# Mutating a nanobody against a TlpA family disulfide reductase

A site built mostly from loops, with aromatic rings, charged side chains and exposed backbone close together, poses a mixed chemical problem. A binder has to cover nonpolar surface while compensating any polar group that it separates from water. Here the site belonged to a TlpA family protein disulfide reductase from a Chitinophagaceae bacterium, and the binder was a nanobody of 119 residues.

Target sequence: MGNPVSLADFKGKYVLLDFWASWCVPCRAENPNIVKAFRTYKDKGFTVLGVALERPDDKQLWMDAIHKDQLTWTQVSDFKFWNNDVAKLYGIAAVPQNFLIDPNGKIIEKNIKGEELEKMLTELFVN

Starting nanobody: QVQLAETGGGLVQPGGARTLSCAASESFFRALALGWYRQAPGKPRELVAEITSKGKTYYGDSLKGRFTISRDNAANTVNLQMNNLAPEDTALYYCNAQKGRSDYVRAYWGQGTQVTVSS

The predicted pose of the binder on its target:
Amino acid sequence: MGNPVSLADFKGKYVLLDFWASWCVPCRAENPNIVKAFRTYKDKGFTVLGVALERPDDKQLWMDAIHKDQLTWTQVSDFKFWNNDVAKLYGIAAVPQNFLIDPNGKIIEKNIKGEELEKMLTELFVN
Amino acid sequence: QVQLAETGGGLVQPGGARTLSCAASESFFRALALGWYRQAPGKPRELVAEITSKGKTYYGDSLKGRFTISRDNAANTVNLQMNNLAPEDTALYYCNAQKGRSDYVRAYWGQGTQVTVSS
């Protein structure tokens, strides 16, 4: 079963499906690497979909984190915390986690971060 | 071996009260947050209450101030006081912890304790 949100909106692009949260310190530490990747490759067929596992009353904390960390790509949350519907669909039990999805909707990598993310995107878009 | 263990479930009459207790191992008691979720038959699991290591509390919308979460540092437990119980509160109640590691935060779950409110 495909993810109704990511598959419908992202045909023809590589998508980093990024599970994170405003309260997640390791997620916040990784965000600058994702920002760099997005800015470098967004005009070359790459984008990010952020799925945040936020508590029911934390919409403002989520929006503040998006602004502070410069997360200028598509961001969604259903505010169901660990019961987030997209997170359950993808079997997420920890954050941060991600999936790299190719232009046909196929998952081709999981949990790529830091320098590994940069290396992977260089190989996809430069080499 | 037991990281999170729930006690205090059982049968209760409408309007009654009950306290659930989650005993946590030392490392899990010091987690970022501990809390309670519940799952009624045929319903998705939902947040009941959570208390962070700094003492901040959160409550699910459906509880309307009837439930109180607290920490007992001497016993390494997190307790859920439930008042004015109704049949709609019948559910399997799970203790939950969010424990950080160097590069992720993971959710951990207990086995659950059943609370049944007679109709």

Nothing was measured, and all structures and outcomes were computed predictions. Numbering runs sequentially along each chain rather than by an antibody scheme.

Initially, the nanobody's CDR3 lay against target Trp23, Phe81 and Trp82 and made backbone hydrogen bonds with target Ala93 and Val95. CDR2 met target Arg55, while the framework reached target Pro56 and Asn83. Each design was made from, and compared with, the best one so far, called the parent.

## Design 1: Gln98Met

In this binder, Gln98Met was predicted to boost binding. In CDR3, Gln98 had rested against target Phe81 and Trp82. Methionine kept those contacts and also reached target Trp23. Its flexible, nonpolar side chain probably suited the aromatic cluster better than a polar amide did. This design became the parent.

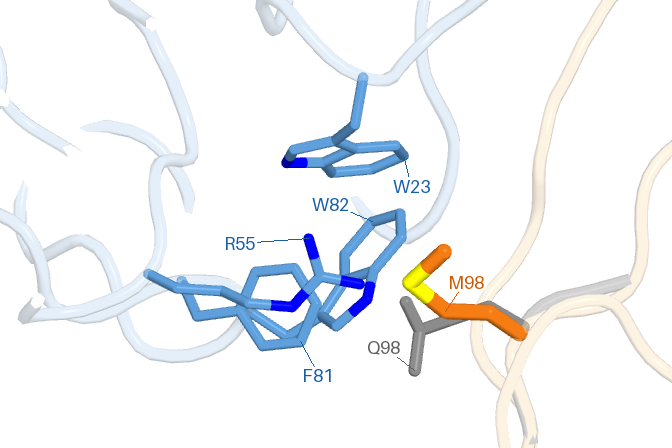
Gln98Met beside target Trp23, Arg55, Phe81 and Trp82, with the old side chain gray, the new one orange and target residues blue. Only one of the repeated predictions is pictured each time, with dashes for its possible hydrogen bonds; the text counts only contacts that most of the models share.

## Design 2: Tyr58Pro + Ser102Arg + Tyr104Trp + Ala107Glu

Carrying Tyr58Pro + Ser102Arg + Tyr104Trp + Ala107Glu, the binder was expected to attach far less firmly. It could not be placed reliably, so its new contacts were unknown. The parent's Ala107 had touched target Trp82, and its Tyr58 had lain against target Arg55. A charge beside the tryptophan or a proline in CDR2 could have been disruptive, but neither was tested alone. The parent stayed.

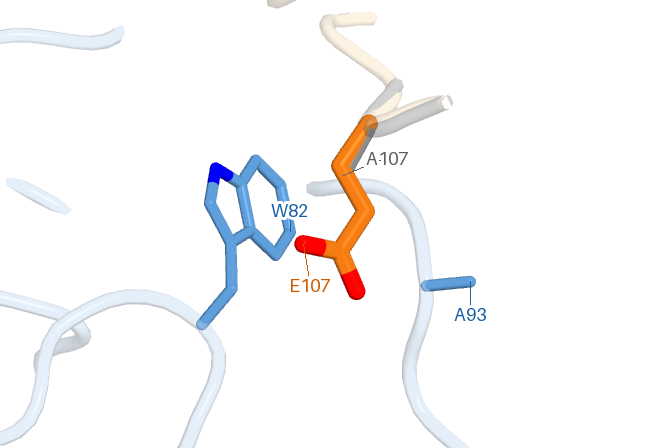
Ala107Glu with target Trp82 and Ala93.

## Design 3: Tyr58Trp + Asp103Lys + Arg106Val

Tyr58Trp + Asp103Lys + Arg106Val seemed to hurt predicted binding badly, and the set was dropped. Binder Trp58 kept tyrosine's contact with target Arg55 and added target Pro56 and Asp57. In CDR3, position 103 remained peripheral, valine replaced arginine against target Ala94, and Tyr104 gained packing. These broader contacts did not explain the loss.

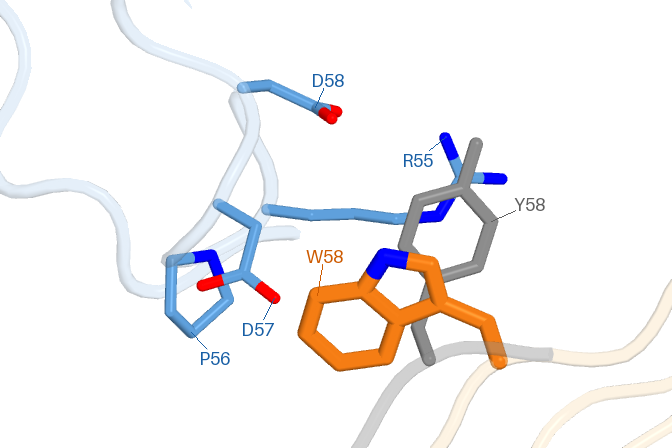
Tyr58Trp with target Arg55, Pro56, Asp57 and Asp58.

## Design 4: Tyr58Gln + Met98Leu + Arg106Pro

The Tyr58Gln + Met98Leu + Arg106Pro variant looked, as modelled, like a much worse binder than the parent and was discarded. No dependable arrangement of the complex emerged. The parent had used these positions to contact target Arg55, the aromatic cluster and Ala94, respectively. Proline may have distorted the hydrogen-bonded stretch of CDR3, or branched leucine may have fitted poorly.

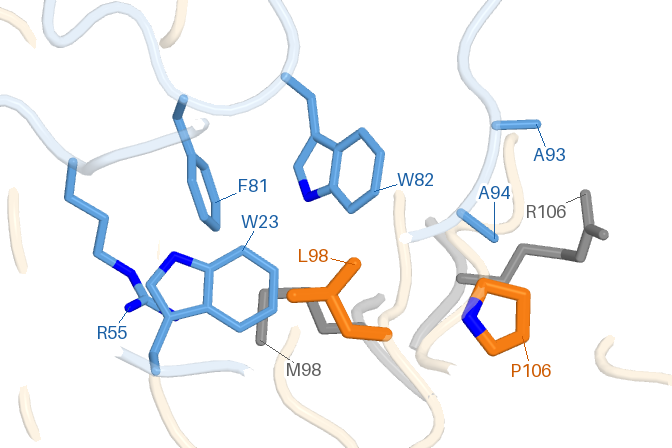
Met98Leu and Arg106Pro with target Trp23, Phe81, Trp82, Ala93 and Ala94.

## Design 5: Ser102Val

Under Ser102Val, the computed interface became neither stronger nor weaker. Serine and valine alike only grazed target Pro26, so this CDR3 position apparently offered little surface to bury. The parent was retained.

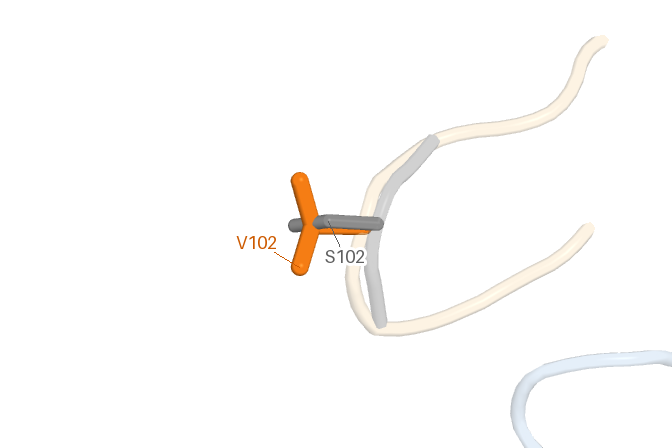
Ser102Val, with no target residue near enough to be drawn.

## Design 6: Arg106Tyr

In this binder, Arg106Tyr reduced predicted binding and was not kept. Both side chains lay against target Ala94, but framework Leu47 lost its contact with target Pro56. The rigid ring may have shifted how the nanobody sat, with a cost elsewhere in the interface.

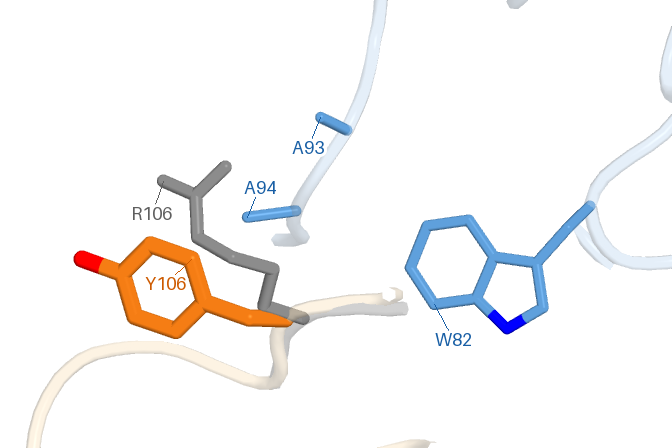
Arg106Tyr with target Trp82, Ala93 and Ala94.

## Design 7: Tyr58Trp + Tyr59Ile + Asp103Lys

Carrying Tyr58Trp + Tyr59Ile + Asp103Lys, the binder was predicted to attach more firmly, and it became the parent. Where binder Tyr58 had met target Arg55, tryptophan covered target Pro56 and Asp57 and hydrogen-bonded to the aspartate. Binder position 59 lost a faint contact with that aspartate, and position 103 stayed marginal. In CDR3, Tyr104 settled onto target Ala94, while Val105 lost its packing against target Pro26.

Design 3 had shared Tyr58Trp and Asp103Lys, so the accompanying mutation evidently mattered, although the contacts did not show why.

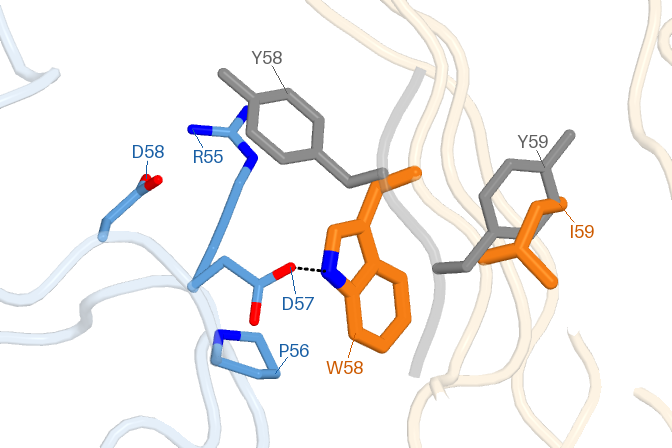
Tyr58Trp and Tyr59Ile with target Arg55, Pro56, Asp57 and Asp58.

## Design 8: Ala33Ser + Gly100Pro + Ser102Val + Arg106Val

Ala33Ser + Gly100Pro + Ser102Val + Arg106Val seemed to help modelled binding, and all were carried forward. The contacts offered little explanation. In CDR1, position 33 lost a slight touch on target Arg55. In CDR3, position 100 still made no lasting contact, position 102 still brushed target Pro26, and Val106 kept target Ala94 but gave up Ala93. Replacing glycine with proline may have stiffened the loop in a useful shape, but no design isolated that change.

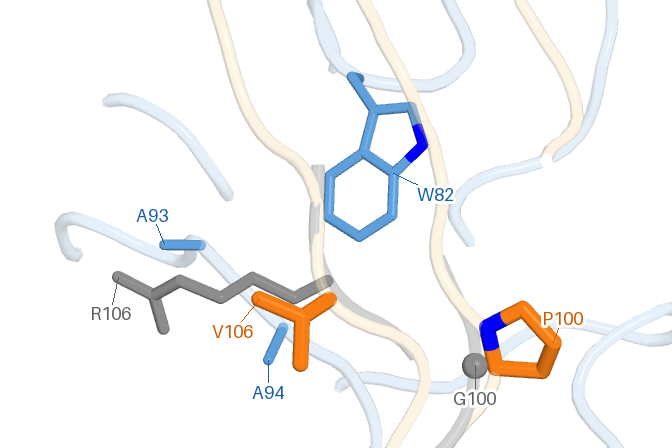
Arg106Val and Gly100Pro with target Trp82, Ala93 and Ala94.

## Design 9: Glu50Arg + Tyr104Ser + Val106Phe

The Glu50Arg + Tyr104Ser + Val106Phe variant was predicted to be a far worse binder than the parent, which stayed. Its position on the target was uncertain. In the parent's CDR2, Glu50 had formed a salt bridge with target Arg55 and touched target Phe81, so arginine would probably have turned attraction into repulsion. The other mutations altered residues lying against target Ala94 and could also have contributed.

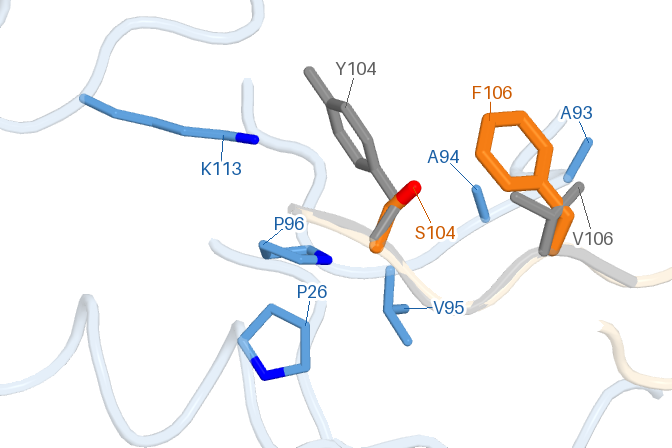
Tyr104Ser and Val106Phe with target Pro26, Ala93, Ala94, Val95 and Pro96.

## Design 10: Trp58Tyr + Val102Ser

Under Trp58Tyr + Val102Ser, the interface was expected to weaken, and neither reversion was kept. Binder Tyr58 touched target Pro56 and Asp57 but lacked tryptophan's hydrogen bond to the aspartate. Binder position 102 still only skimmed target Pro26. Since serine and valine had been interchangeable in design 5, losing the tryptophan was the likelier cause.

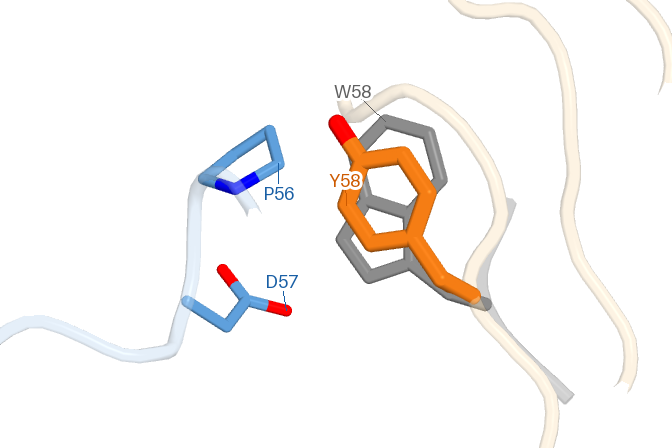
Trp58Tyr with target Pro56 and Asp57.

## Design 11: Val102Ser + Lys103Asp + Val106Arg

In this binder, Val102Ser + Lys103Asp + Val106Arg left predicted binding about the same, so the parent stood. Binder Asp103 formed a salt bridge with target Lys113, where lysine had made only glancing contacts. Binder Arg106 reached target Ala93 as well as Ala94, while binder Ser102 had no stable partner. An exposed salt bridge competes with water, which may be why this one brought no net gain.

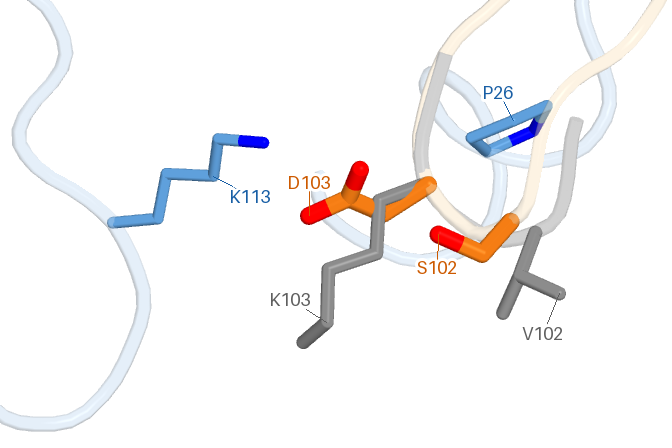
Lys103Asp and Val102Ser with target Pro26 and Lys113.

## Design 12: Tyr104Arg

Carrying Tyr104Arg, the binder was expected to attach with about equal firmness. Arginine lay against target Ala94 as tyrosine had, suggesting that its aliphatic stem could substitute for the ring at this CDR3 position. The parent was unchanged.

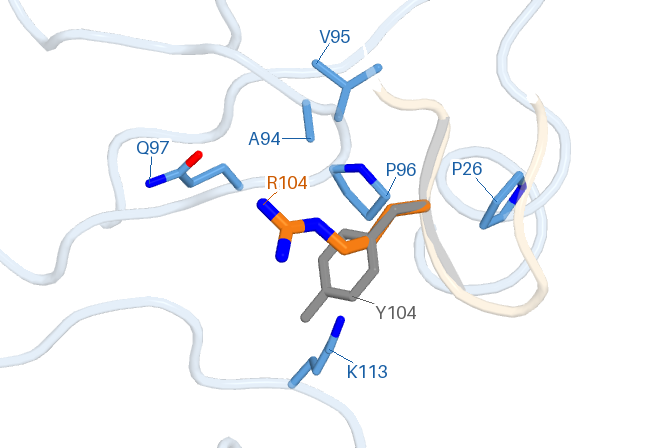
Tyr104Arg with target Pro26, Ala94, Val95, Pro96, Gln97 and Lys113.

## Design 13: Trp58Val + Val105His

Trp58Val + Val105His seemed to hurt computed binding severely, and the pair was rejected. No trustworthy placement was found. The parent's Val105 had sat against target Trp23 while its backbone bonded to target Val95, and a larger, more polar histidine may not have fitted there. Valine at binder position 58 also could not supply the side-chain hydrogen bond to target Asp57. Either change could have been responsible.

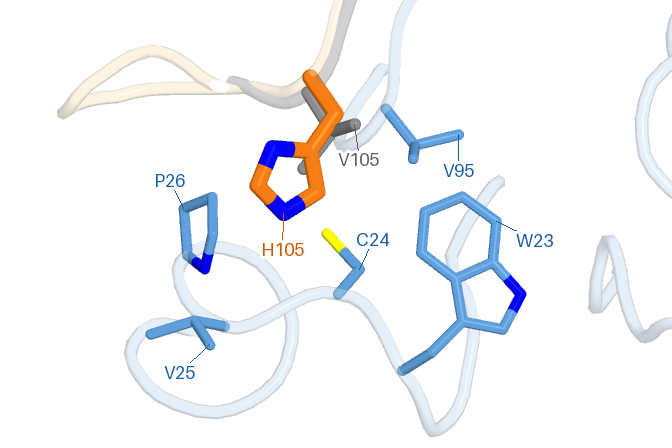
Val105His with target Trp23, Cys24, Val25, Pro26 and Val95.

## Design 14: Ser33Ala + Met98Gln

The Ser33Ala + Met98Gln variant looked, in the prediction, like a much worse binder than the parent and was set aside. Neither residue at binder position 33 held a contact. Binder Gln98 kept target Phe81 and Trp82 but lost Trp23, and framework Leu47 lost its packing against target Pro56. Together with design 1, this pointed to the missing methionine as the main cause.

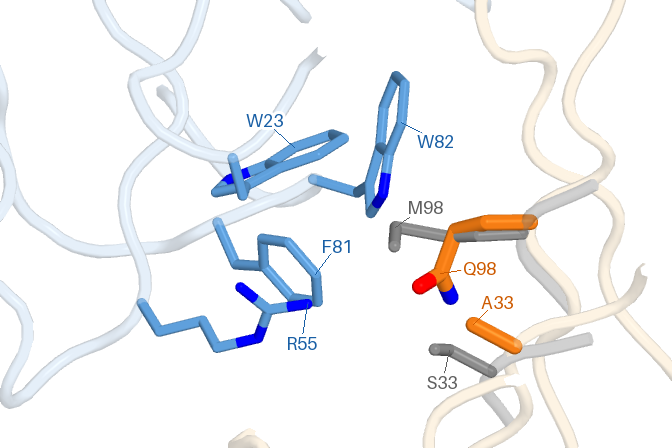
Met98Gln and Ser33Ala with target Trp23, Arg55, Phe81 and Trp82.

## Design 15: Met98Glu

Under Met98Glu, the modelled interface became far weaker, so methionine stayed. Glutamate still touched target Phe81 and Trp82, and it gained a salt bridge with target Arg55 and a hydrogen bond to target Trp82. Like glutamine, however, it missed target Trp23. The new polar bonds probably could not repay both the lost packing and the cost of stripping water from a carboxylate among aromatic rings.

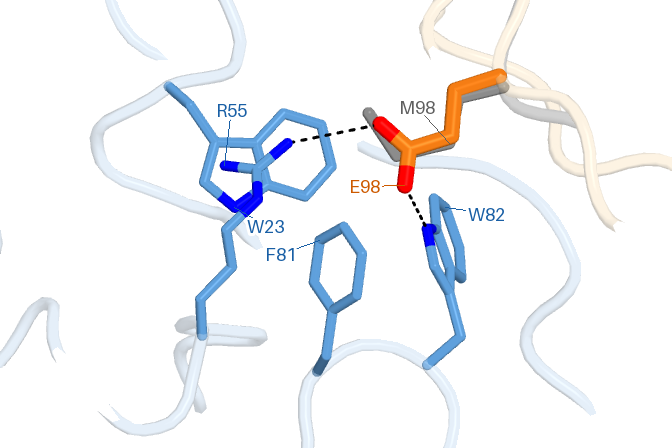
Met98Glu with target Trp23, Arg55, Phe81 and Trp82.

## Design 16: Thr52Gln + Tyr104Arg

In this binder, Thr52Gln + Tyr104Arg was predicted to boost binding, and both were kept. In CDR2, Thr52 had scarcely reached target Arg55, whereas the longer glutamine packed against it. Binder Arg104 made only light contact with target Ala94, where tyrosine had packed, and framework Arg45 gained packing against target Asn83. Because Tyr104Arg alone had been neutral in the same parent, Thr52Gln probably supplied the gain, alone or in concert with it.

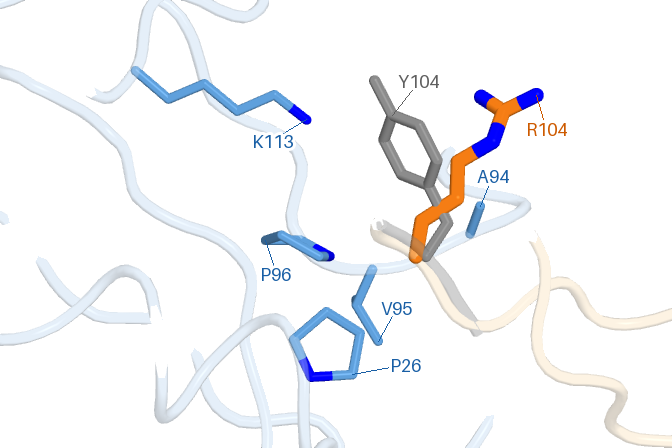
Tyr104Arg with target Pro26, Ala94, Val95, Pro96 and Lys113.

## The resulting nanobody

Design 16 was the best overall, with a confidently modelled interface and far better predicted binding than the start. It carried Ala33Ser + Thr52Gln + Tyr58Trp + Tyr59Ile + Gln98Met + Gly100Pro + Ser102Val + Asp103Lys + Tyr104Arg + Arg106Val.

Final sequence: QVQLAETGGGLVQPGGARTLSCAASESFFRALSLGWYRQAPGKPRELVAEIQSKGKTWIGDSLKGRFTISRDNAANTVNLQMNNLAPEDTALYYCNAMKPRVKRVVAYWGQGTQVTVSS

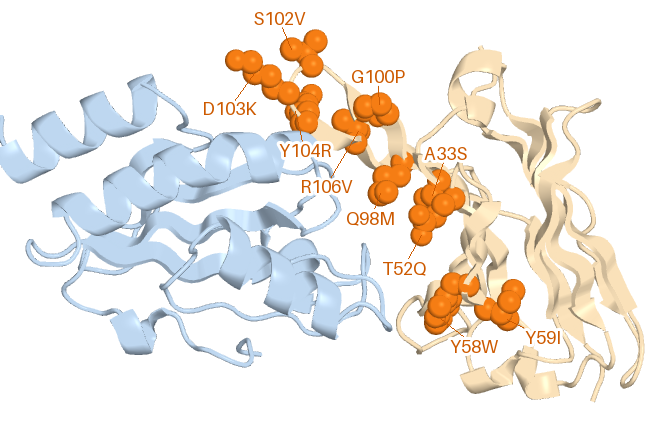
The whole final complex, with the target pale blue, the binder pale orange and side chains that differ from the start as orange spheres.

## What this target wants from a binder

The predictions most clearly favored flexible, nonpolar methionine at binder position 98, spanning target Trp23, Phe81 and Trp82. Nearby, the favored designs retained compact Val105 and Ala107, whose backbones bonded to target Val95 and Ala93. In the framework, Trp109 covered target Trp82, Leu47 met target Pro56, and Tyr37 and Arg45 held target Asn83, although none of these was varied.

In CDR2, the predictions favored acidic Glu50 and the longer, polar Gln52 against target Arg55, with Trp58 covering target Pro56 and hydrogen-bonding to target Asp57. Binder positions 102 to 104 tolerated several kinds of side chain, and position 106 accepted valine or arginine, depending on context.

The predictions argued against glutamine or glutamate at binder position 98 and tyrosine at 106. With less certainty, since they appeared only in combinations, they also disfavored binder Arg50, Leu98, His105 and Glu107, nonaromatic residues at 58, and proline or phenylalanine at 106.